Researcher: The target is a bacterial HicA family toxin from a type II toxin-antitoxin system.

Target sequence: MKLPRDLGGVELARLLCKHFGYRQVNQEGSHMILQTDAPRSHRLSVPAHPVLRPGTLNAILRAVADAKGIAKEDILRHL

Starting antibody Fv, with heavy (HC) and light (LC) chains each numbered sequentially: VH: QVQLQESGAEVMKPGASVKISCKATGYTFTDAGIEWMKQRPGGGLEYIGEIYPRDGKTYYNEKFKGKATFTADTSSNTAYMQLSSLTSEDSAVYYCARGRYVTDYWGQGTTLTVSS VL: DIELTQSPATLSVTPGDSVSLSCRASQSIFNVLHWYQQKSHEPPRLLIKYANILMSGIPSRFSGSGSGTDFTLSINSVETEDFGMYFCGQPTVQMITFGGGTKLEIK

In silico complex, binder last:
């Protein structure tokens, strides 16, 4: 699956909260702070850019994949 | 040319159920969510929830949990919303819309009238 | 939930007038605010995404501005085809919410 080239940070955060067990716990400047407690506690910072740079997007997807014990492709299926 | 074609107007009695369809054409159906909205006369737009056709995952506005149920059929590129236990409060125009990153294309609307 | 408050509720104008419509969010939504036009008996149409990005095919007399909590839709020299309802909408991390709308009507 290819990385989307037009995905914004708010849209990514929304997907993570709706489908991957995160909730927004704070907002720090231009970043949304997301938290999950399952399978283990993980805190994630997502920038609210209108379009996420591919490197930033890929780093977030890898962090979520690692935290949830899933493949990055499992997240990409929802994008 | 993305199109969302909804089923026709419905007149229902209180306590009944209705199923509204939304057929998608002009894009890959599994690439975007289908969102559902309610608009009563003189009222604003209200988000009911959404379904992602690729895996069938749903999200419901808490206000509509137990009222609305979403399904999708990827073989016919059609999403469905069932409304149960109808009351006069359910009389409204119901829209389906495509929501991948932005809600960008809307169906023509389905008018539901629930008369006692 | 993030509330969107639109003002005024109704704008009565003559074609050729320039107008501004306000949308205020109850908390910062960054620039993630979309504007929709809804004419009588029609579905909403997306005009502007991300506060200020005009959708393809929308006349340049429409523009948007703002970020954070305060957003404005501007129409320079209103045309007769512009009359109708205007809604702002935003996706939150869980919810989509809309403003109550501004009716643009002929004076």
């Amino acid at each position: 699956m290819k990385l989307p080239r037009d995905l914004g940070g708010v849209e990514l955060a929304r997907l993570l909260c709706k489908h991957f067990g995160y909730r927004q716990v704070n907002q720090e400047g231009s970043h949304m702070i997301l938290q999950t407690d399952a399978p283990r506690s993980h805190r994630l910072s997502v920038p609210a850019h209108p379009v996420l740079r591919p490197g930033t997007l890929n780093a977030i997807l890898r962090a979520v994949a690692d935290a949830k014990g899933i493949a990055k492709e499992d997240i990409l299926r929802h994008l | 040319q993305v199109q969302l074609q909804e089923s026709g107007a419905e007149v229902m009695k209180p306590g009944a159920s209705v199923k509204i369809s939304c057929k998608a054409t002009g894009y890959t159906f599994t690439d975007a969510g289908i969102e559902w909205m309610k608009q009563r006369p003189g009222g604003g737009l209200e988000y009911i929830g959404e379904i992602y056709p690729r895996d069938g995952k749903t999200y419901y506005n808490e206000k509509f949990k137990g009222k609305a149920t979403f399904t999708a059929d990827t073989s016919s590129n059609t999403a469905y919303m069932q409304l149960s236990s109808l009351t006069s409060e359910d009389s409204a125009v119901y829209y389906c819309a495509r929501g991948r990153y932005v809600t960008d294309y809307w169906g023509q609307g389905t008018t539901l009238t629930v008369s006692s | 939930d993030i509330e969107l408050t639109q003002s005024p509720a109704t704008l009565s104008v003559t074609p050729g007038d320039s107008v501004s419509l306000s949308c205020r969010a109850s908390q910062s939504i960054f620039n993630v605010l979309h504007w929709y036009q809804q004419k009588s008996h029609e579905p909403p149409r997306l005009l502007i995404k991300y506060a200020n990005i005009l959708m393809s095919g929308i006349p340049s007399r429409f523009s948007g501005s703002g970020s954070g909590t305060d957003f404005t839709l501007s129409i320079n020299s209103v045309e007769t085809e512009d009359f109708g309802m205007y809604f702002c909408g935003q996706p939150t991390v869980q919810m989509i919410t809309f403003g109550g709308g501004t009716k643009l009507e002929i004076k």

Modeller: All structures and changes in binding here are predictions, not measurements.

Researcher: What happens in the trial of HC K57→D / LC T92→W?

Modeller: Computed binding goes down. HC K57 in CDR-H2 lies against target H19 and H78, while LC T92 in CDR-L3 grazes target R14. The variant has no reliable pose, so either the charge reversal or the added bulk could be responsible.

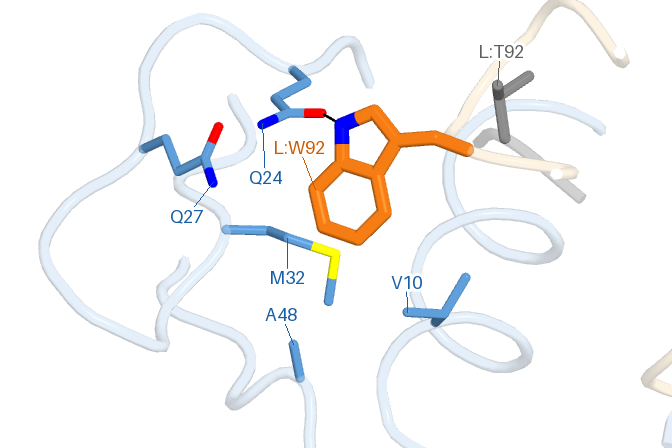
LC T92→W near target V10, Q24 and Q27, with the old side chain gray, the new one orange and target residues blue. Here and below, any dashes link polar atoms that lie close in one sampled model; only those that persist from model to model count as bonds in the text.

Researcher: And LC S28→E / LC Y50→F?

Modeller: This pair lowers computed binding. LC S28 in CDR-L1 brushes target Q27, and LC Y50 in CDR-L2 hydrogen-bonds to target E11. Phenylalanine cannot make that bond, but the pose is uncertain and neither change can be singled out.

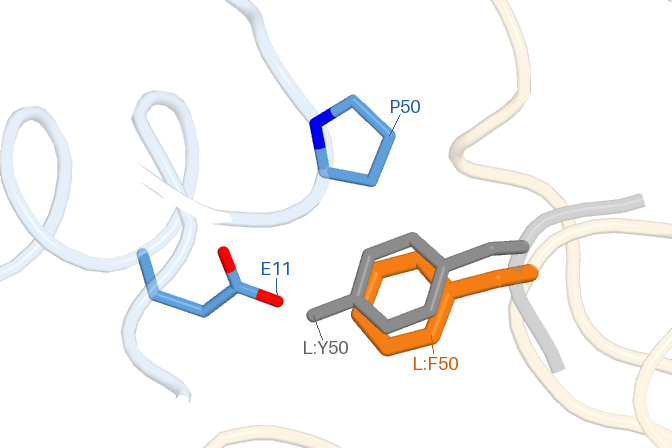
LC Y50→F beside target E11 and P50.

Researcher: What about HC E35→N / HC Y52→R?

Modeller: Computed binding falls, with no dependable pose. HC E35 in CDR-H1 lightly touches target R14, as HC Y52 in CDR-H2 does target H78. Both changes make the binder more positive near basic target residues, which may be unfavorable.

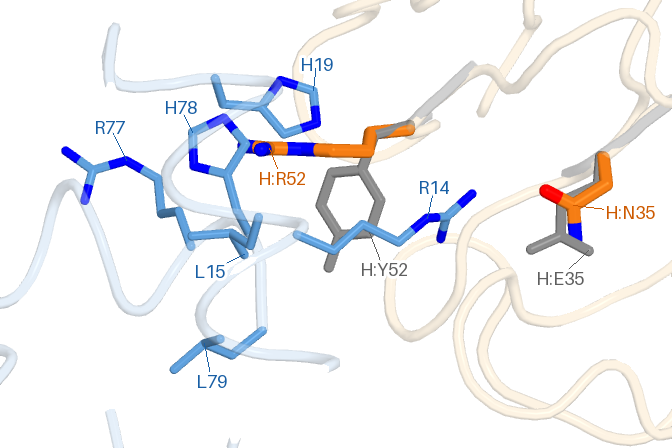
HC E35→N / HC Y52→R laid onto the reference pose, near target R14, H19 and H78.

Researcher: How does HC Y101→R fare?

Modeller: Computed binding goes up, and this becomes the reference. The CDR-H3 tyrosine rests on target D6, L7 and E11. Arginine keeps the L7 and E11 packing and adds a salt bridge to D6, so matching this acidic patch probably explains the gain. Elsewhere, LC N31 meets target P50, while HC D55 loses its hydrogen bond to target H78.

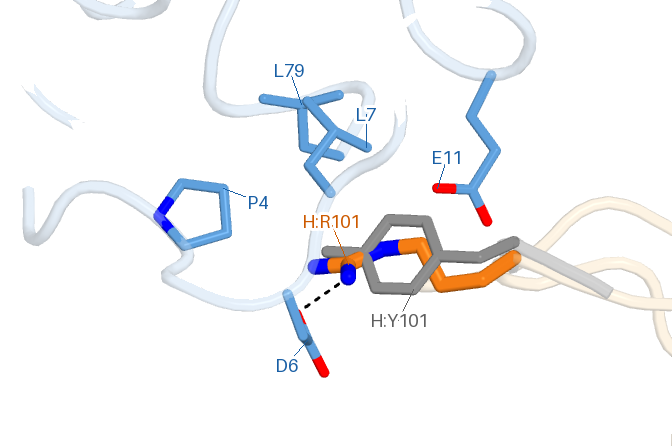
HC Y101→R among target D6, L7 and E11.

Researcher: What does LC Y50→F / LC P91→Y do?

Modeller: Computed binding rises sharply, and both changes join the reference. LC F50 trades the hydrogen bond to target E11 for packing against it. In CDR-L3, LC P91 skims target V10 and R14, and tyrosine skims only R14. However, LC F30 and T92 now pack on target V10, suggesting that the loops seat better. LC Y50→F also appeared in a losing pair, so its effect cannot be read apart from its partner's.

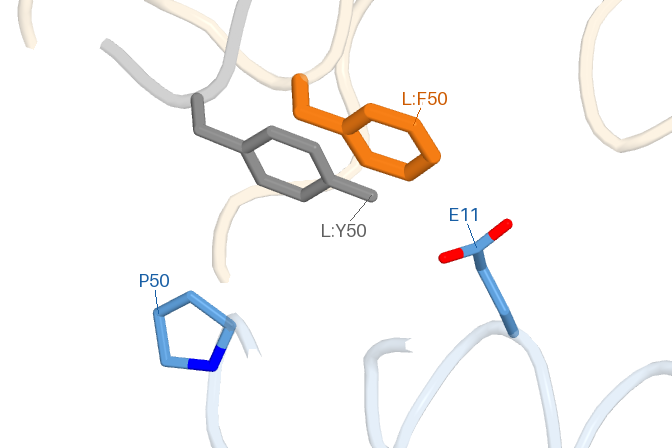
LC Y50→F with target E11 and P50.

Researcher: And HC Y59→G / LC I96→V?

Modeller: Up goes computed binding, so both are kept. Position 59 in CDR-H2 has no lasting target contact before or after, and position 96 in CDR-L3 only grazes target R14 either way. HC E50 loses a salt bridge to target R14, while a like-charge approach between HC R54 and target R77 disappears. That relief might help, but the contacts give no clear explanation.

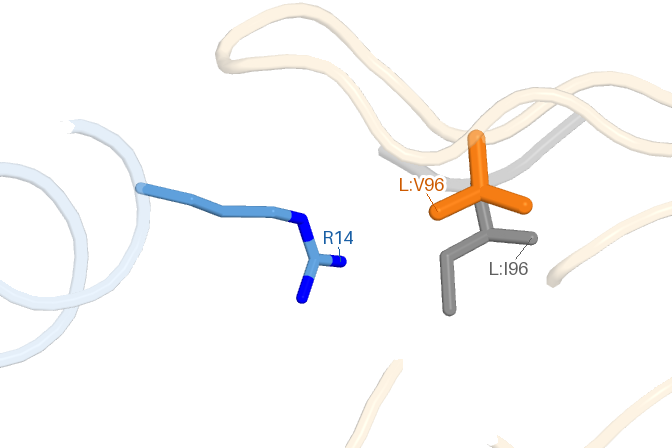
LC I96→V next to target R14.

Researcher: What comes of LC N31→K?

Modeller: Computed binding drops steeply. Both asparagine and lysine at this CDR-L1 position pack on target P50, so the contacts do not explain it. The longer, positive side chain may be a poor fit beside that target loop.

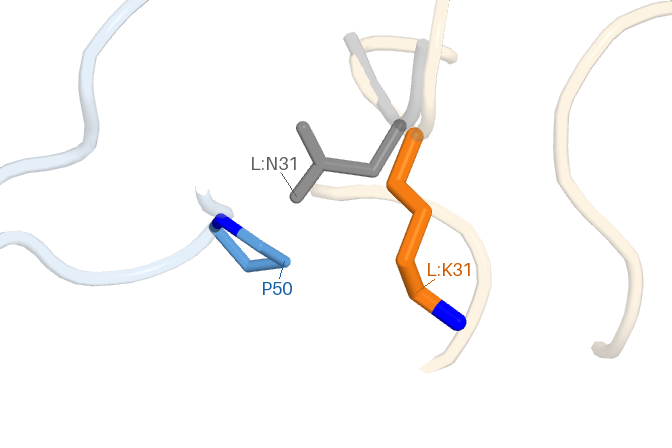
LC N31→K against target P50.

Researcher: And combined, as LC N31→K / LC N52→Y?

Modeller: Again computed binding goes far down. LC K31 now only brushes target P50, and position 52 in CDR-L2 makes no steady contact as either residue. Some packing appears elsewhere, including LC V93 on target C17, but the lysine alone could account for the loss.

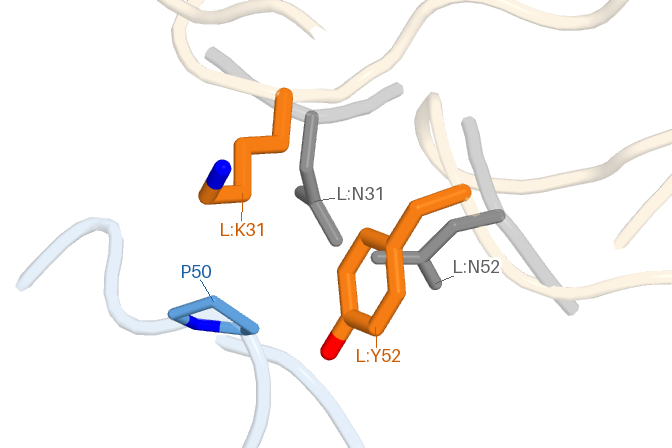
LC N31→K / LC N52→Y near target P50.

Researcher: How about HC Y52→W / LC F50→M?

Modeller: Computed binding declines. HC W52 lies on target H19 as the tyrosine does, and LC M50 lies on target E11 as the phenylalanine does. HC R100 even gains a hydrogen bond to the backbone of target L79. The contacts leave the decline unexplained, though a larger ring or a floppier chain might fit less well.

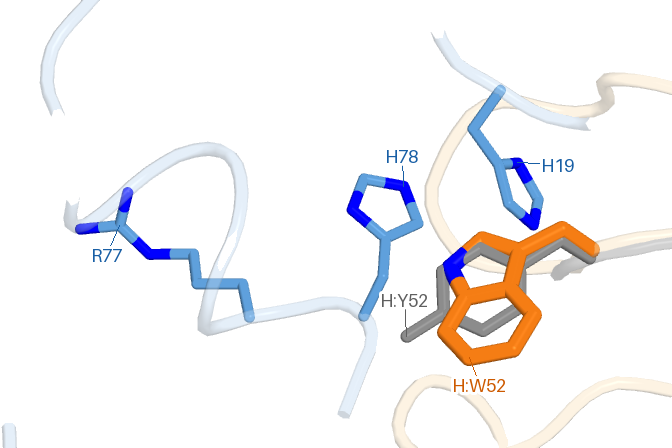
HC Y52→W near target H19, R77 and H78.

Researcher: What happens with HC D55→N / LC Y91→A?

Modeller: There is a large fall in computed binding, and no trustworthy pose. HC D55 in CDR-H2 just reaches target H78, and LC Y91 just reaches target V10 and R14. The ring may support its loop more than those light contacts suggest, although the lost negative charge could also matter.

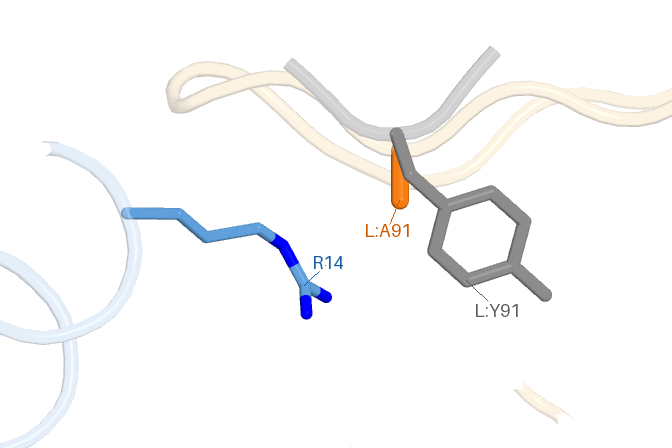
LC Y91→A beside target R14.

Researcher: And HC R101→H / LC V32→A?

Modeller: Computed binding goes down a long way. HC R101 now forms salt bridges with target D6 and E11 and hydrogen-bonds to the D6 backbone. Histidine, shorter and mostly neutral, only packs on L7 and E11. In CDR-L1, LC A32 still touches target V10, but LC T92 loses V10 and LC N31 loses target P50. The missing salt bridges are a likely cause, perhaps alongside looser light-chain packing.

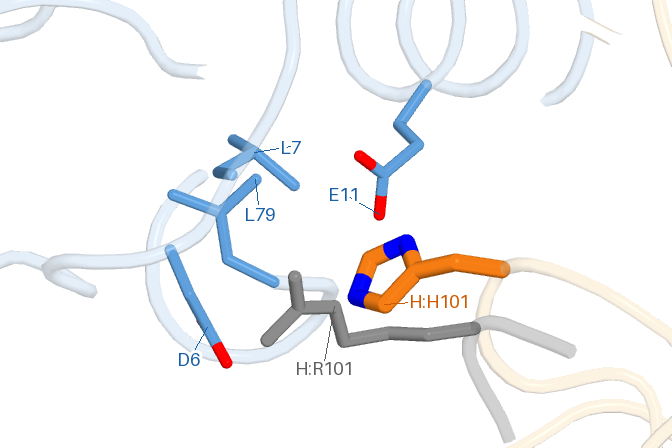
HC R101→H among target D6, L7 and E11.

Researcher: What about HC R100→K / LC Y91→F?

Modeller: This raises computed binding and becomes the reference. Position 100 in CDR-H3 holds no steady contact either way. LC F91 packs on target R14, which the tyrosine only grazes, while HC R101 loses its packing on target L7. Dropping the hydroxyl may let the ring settle against target R14, though the trial does not separate the two changes.

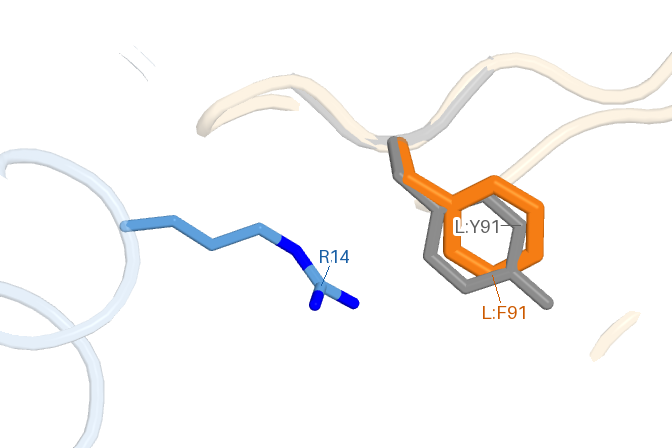
LC Y91→F against target R14.

Researcher: How does HC E50→D do?

Modeller: Computed binding is essentially unchanged, so the glutamate stays. Either acid at this CDR-H2 position forms a salt bridge with target K18, suggesting that the pairing tolerates a shorter side chain.

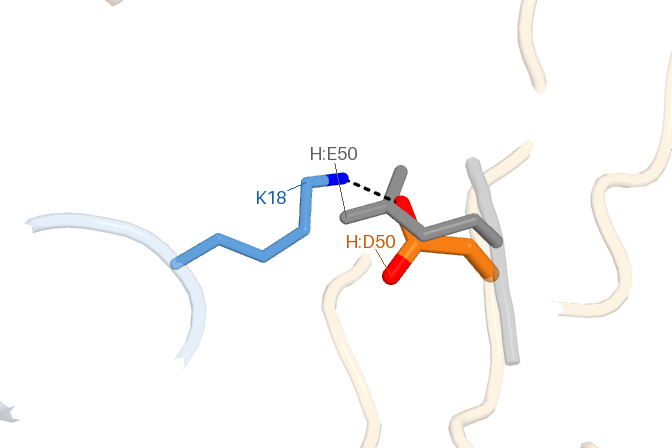
HC E50→D facing target K18.

Researcher: And LC F91→S / LC T92→A?

Modeller: Computed binding falls heavily. LC S91 replaces ring packing on target R14 with a backbone hydrogen bond. LC A92 gives up threonine's packing on target V10 and its backbone bond to R14. LC V93 also gains a backbone bond to R14 but stops packing on target A13 and R14, and LC F30 leaves target Q27. The new hydrogen bonds apparently cannot make up for the lost packing.

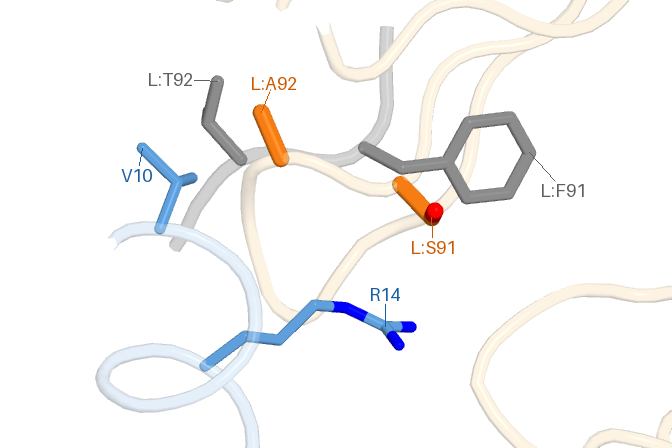
LC F91→S / LC T92→A beside target V10 and R14.

Researcher: What does HC Y52→R / LC F30→L give?

Modeller: A steep drop in computed binding, with the pose unresolved. HC Y52 rests on target H19, and LC F30 in CDR-L1 spans target V10, Q27 and A48. Two aromatic contacts are replaced at once, so either could matter. Both pairs containing HC R52 lose, but neither isolates it.

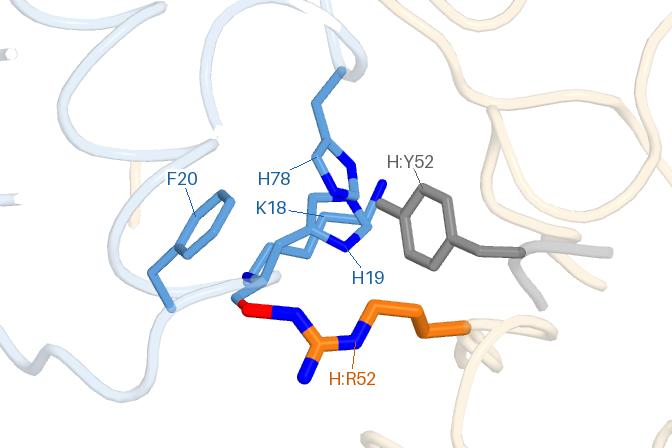
HC Y52→R near target K18, H19 and H78.

Researcher: And HC R101→L / LC T92→F?

Modeller: Computed binding goes sharply down, again without a reliable pose. Leucine cannot reproduce the salt bridges from HC R101 to target D6 and E11. Phenylalanine may also crowd the spot where LC T92 meets target V10 and R14.

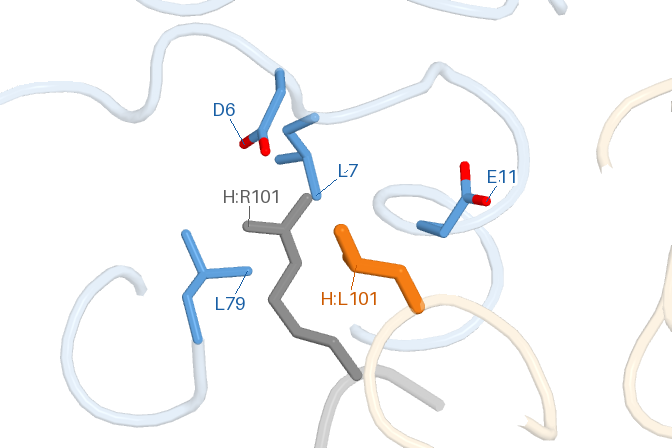
HC R101→L near target D6, L7 and E11.

Researcher: Which design comes out best?

Modeller: The reference carrying HC Y59→G / HC R100→K / HC Y101→R / LC Y50→F / LC P91→F / LC I96→V. Its computed binding is far above the start's, and its predicted interface is confident.

Its sequence: VH: QVQLQESGAEVMKPGASVKISCKATGYTFTDAGIEWMKQRPGGGLEYIGEIYPRDGKTGYNEKFKGKATFTADTSSNTAYMQLSSLTSEDSAVYYCARGKRVTDYWGQGTTLTVSS VL: DIELTQSPATLSVTPGDSVSLSCRASQSIFNVLHWYQQKSHEPPRLLIKFANILMSGIPSRFSGSGSGTDFTLSINSVETEDFGMYFCGQFTVQMVTFGGGTKLEIK

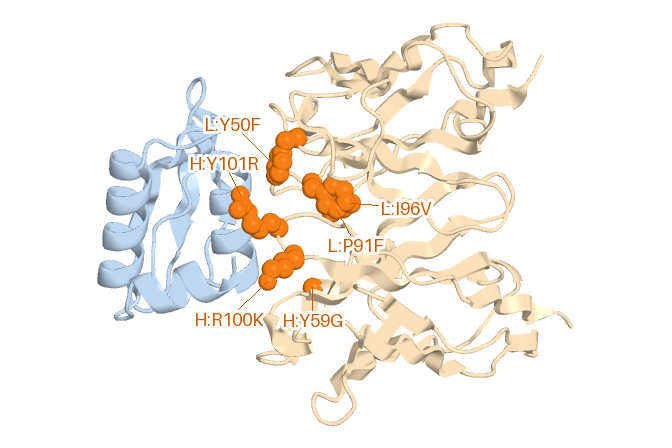
The final complex, with the target pale blue, the binder pale orange and side chains that differ from the start as orange spheres.

Researcher: What does this target want from a binder?

Modeller: The predictions favor charge pairing on either side of the target helix running from V10 to H19. That means arginine at HC 101 for target D6 and E11, the only gain traced to a single change, and an acid at HC 50 for target K18.

They also favor close packing along that helix: LC F30, V32 and T92 on target V10, LC F50 on E11, an aromatic at LC 91 on R14, LC V93 on A13 and R14, and HC Y52 on H19. At the edges, LC N31 meets target P50, while HC R54 and K57 hydrogen-bond to the backbone of target R77 and H19, respectively.

The clearest thing to avoid is lysine at LC 31. On evidence from paired changes only, the predictions also disfavor losing the charge at HC 101, small residues at LC 91, bulky rings at LC 92 and arginine at HC 52.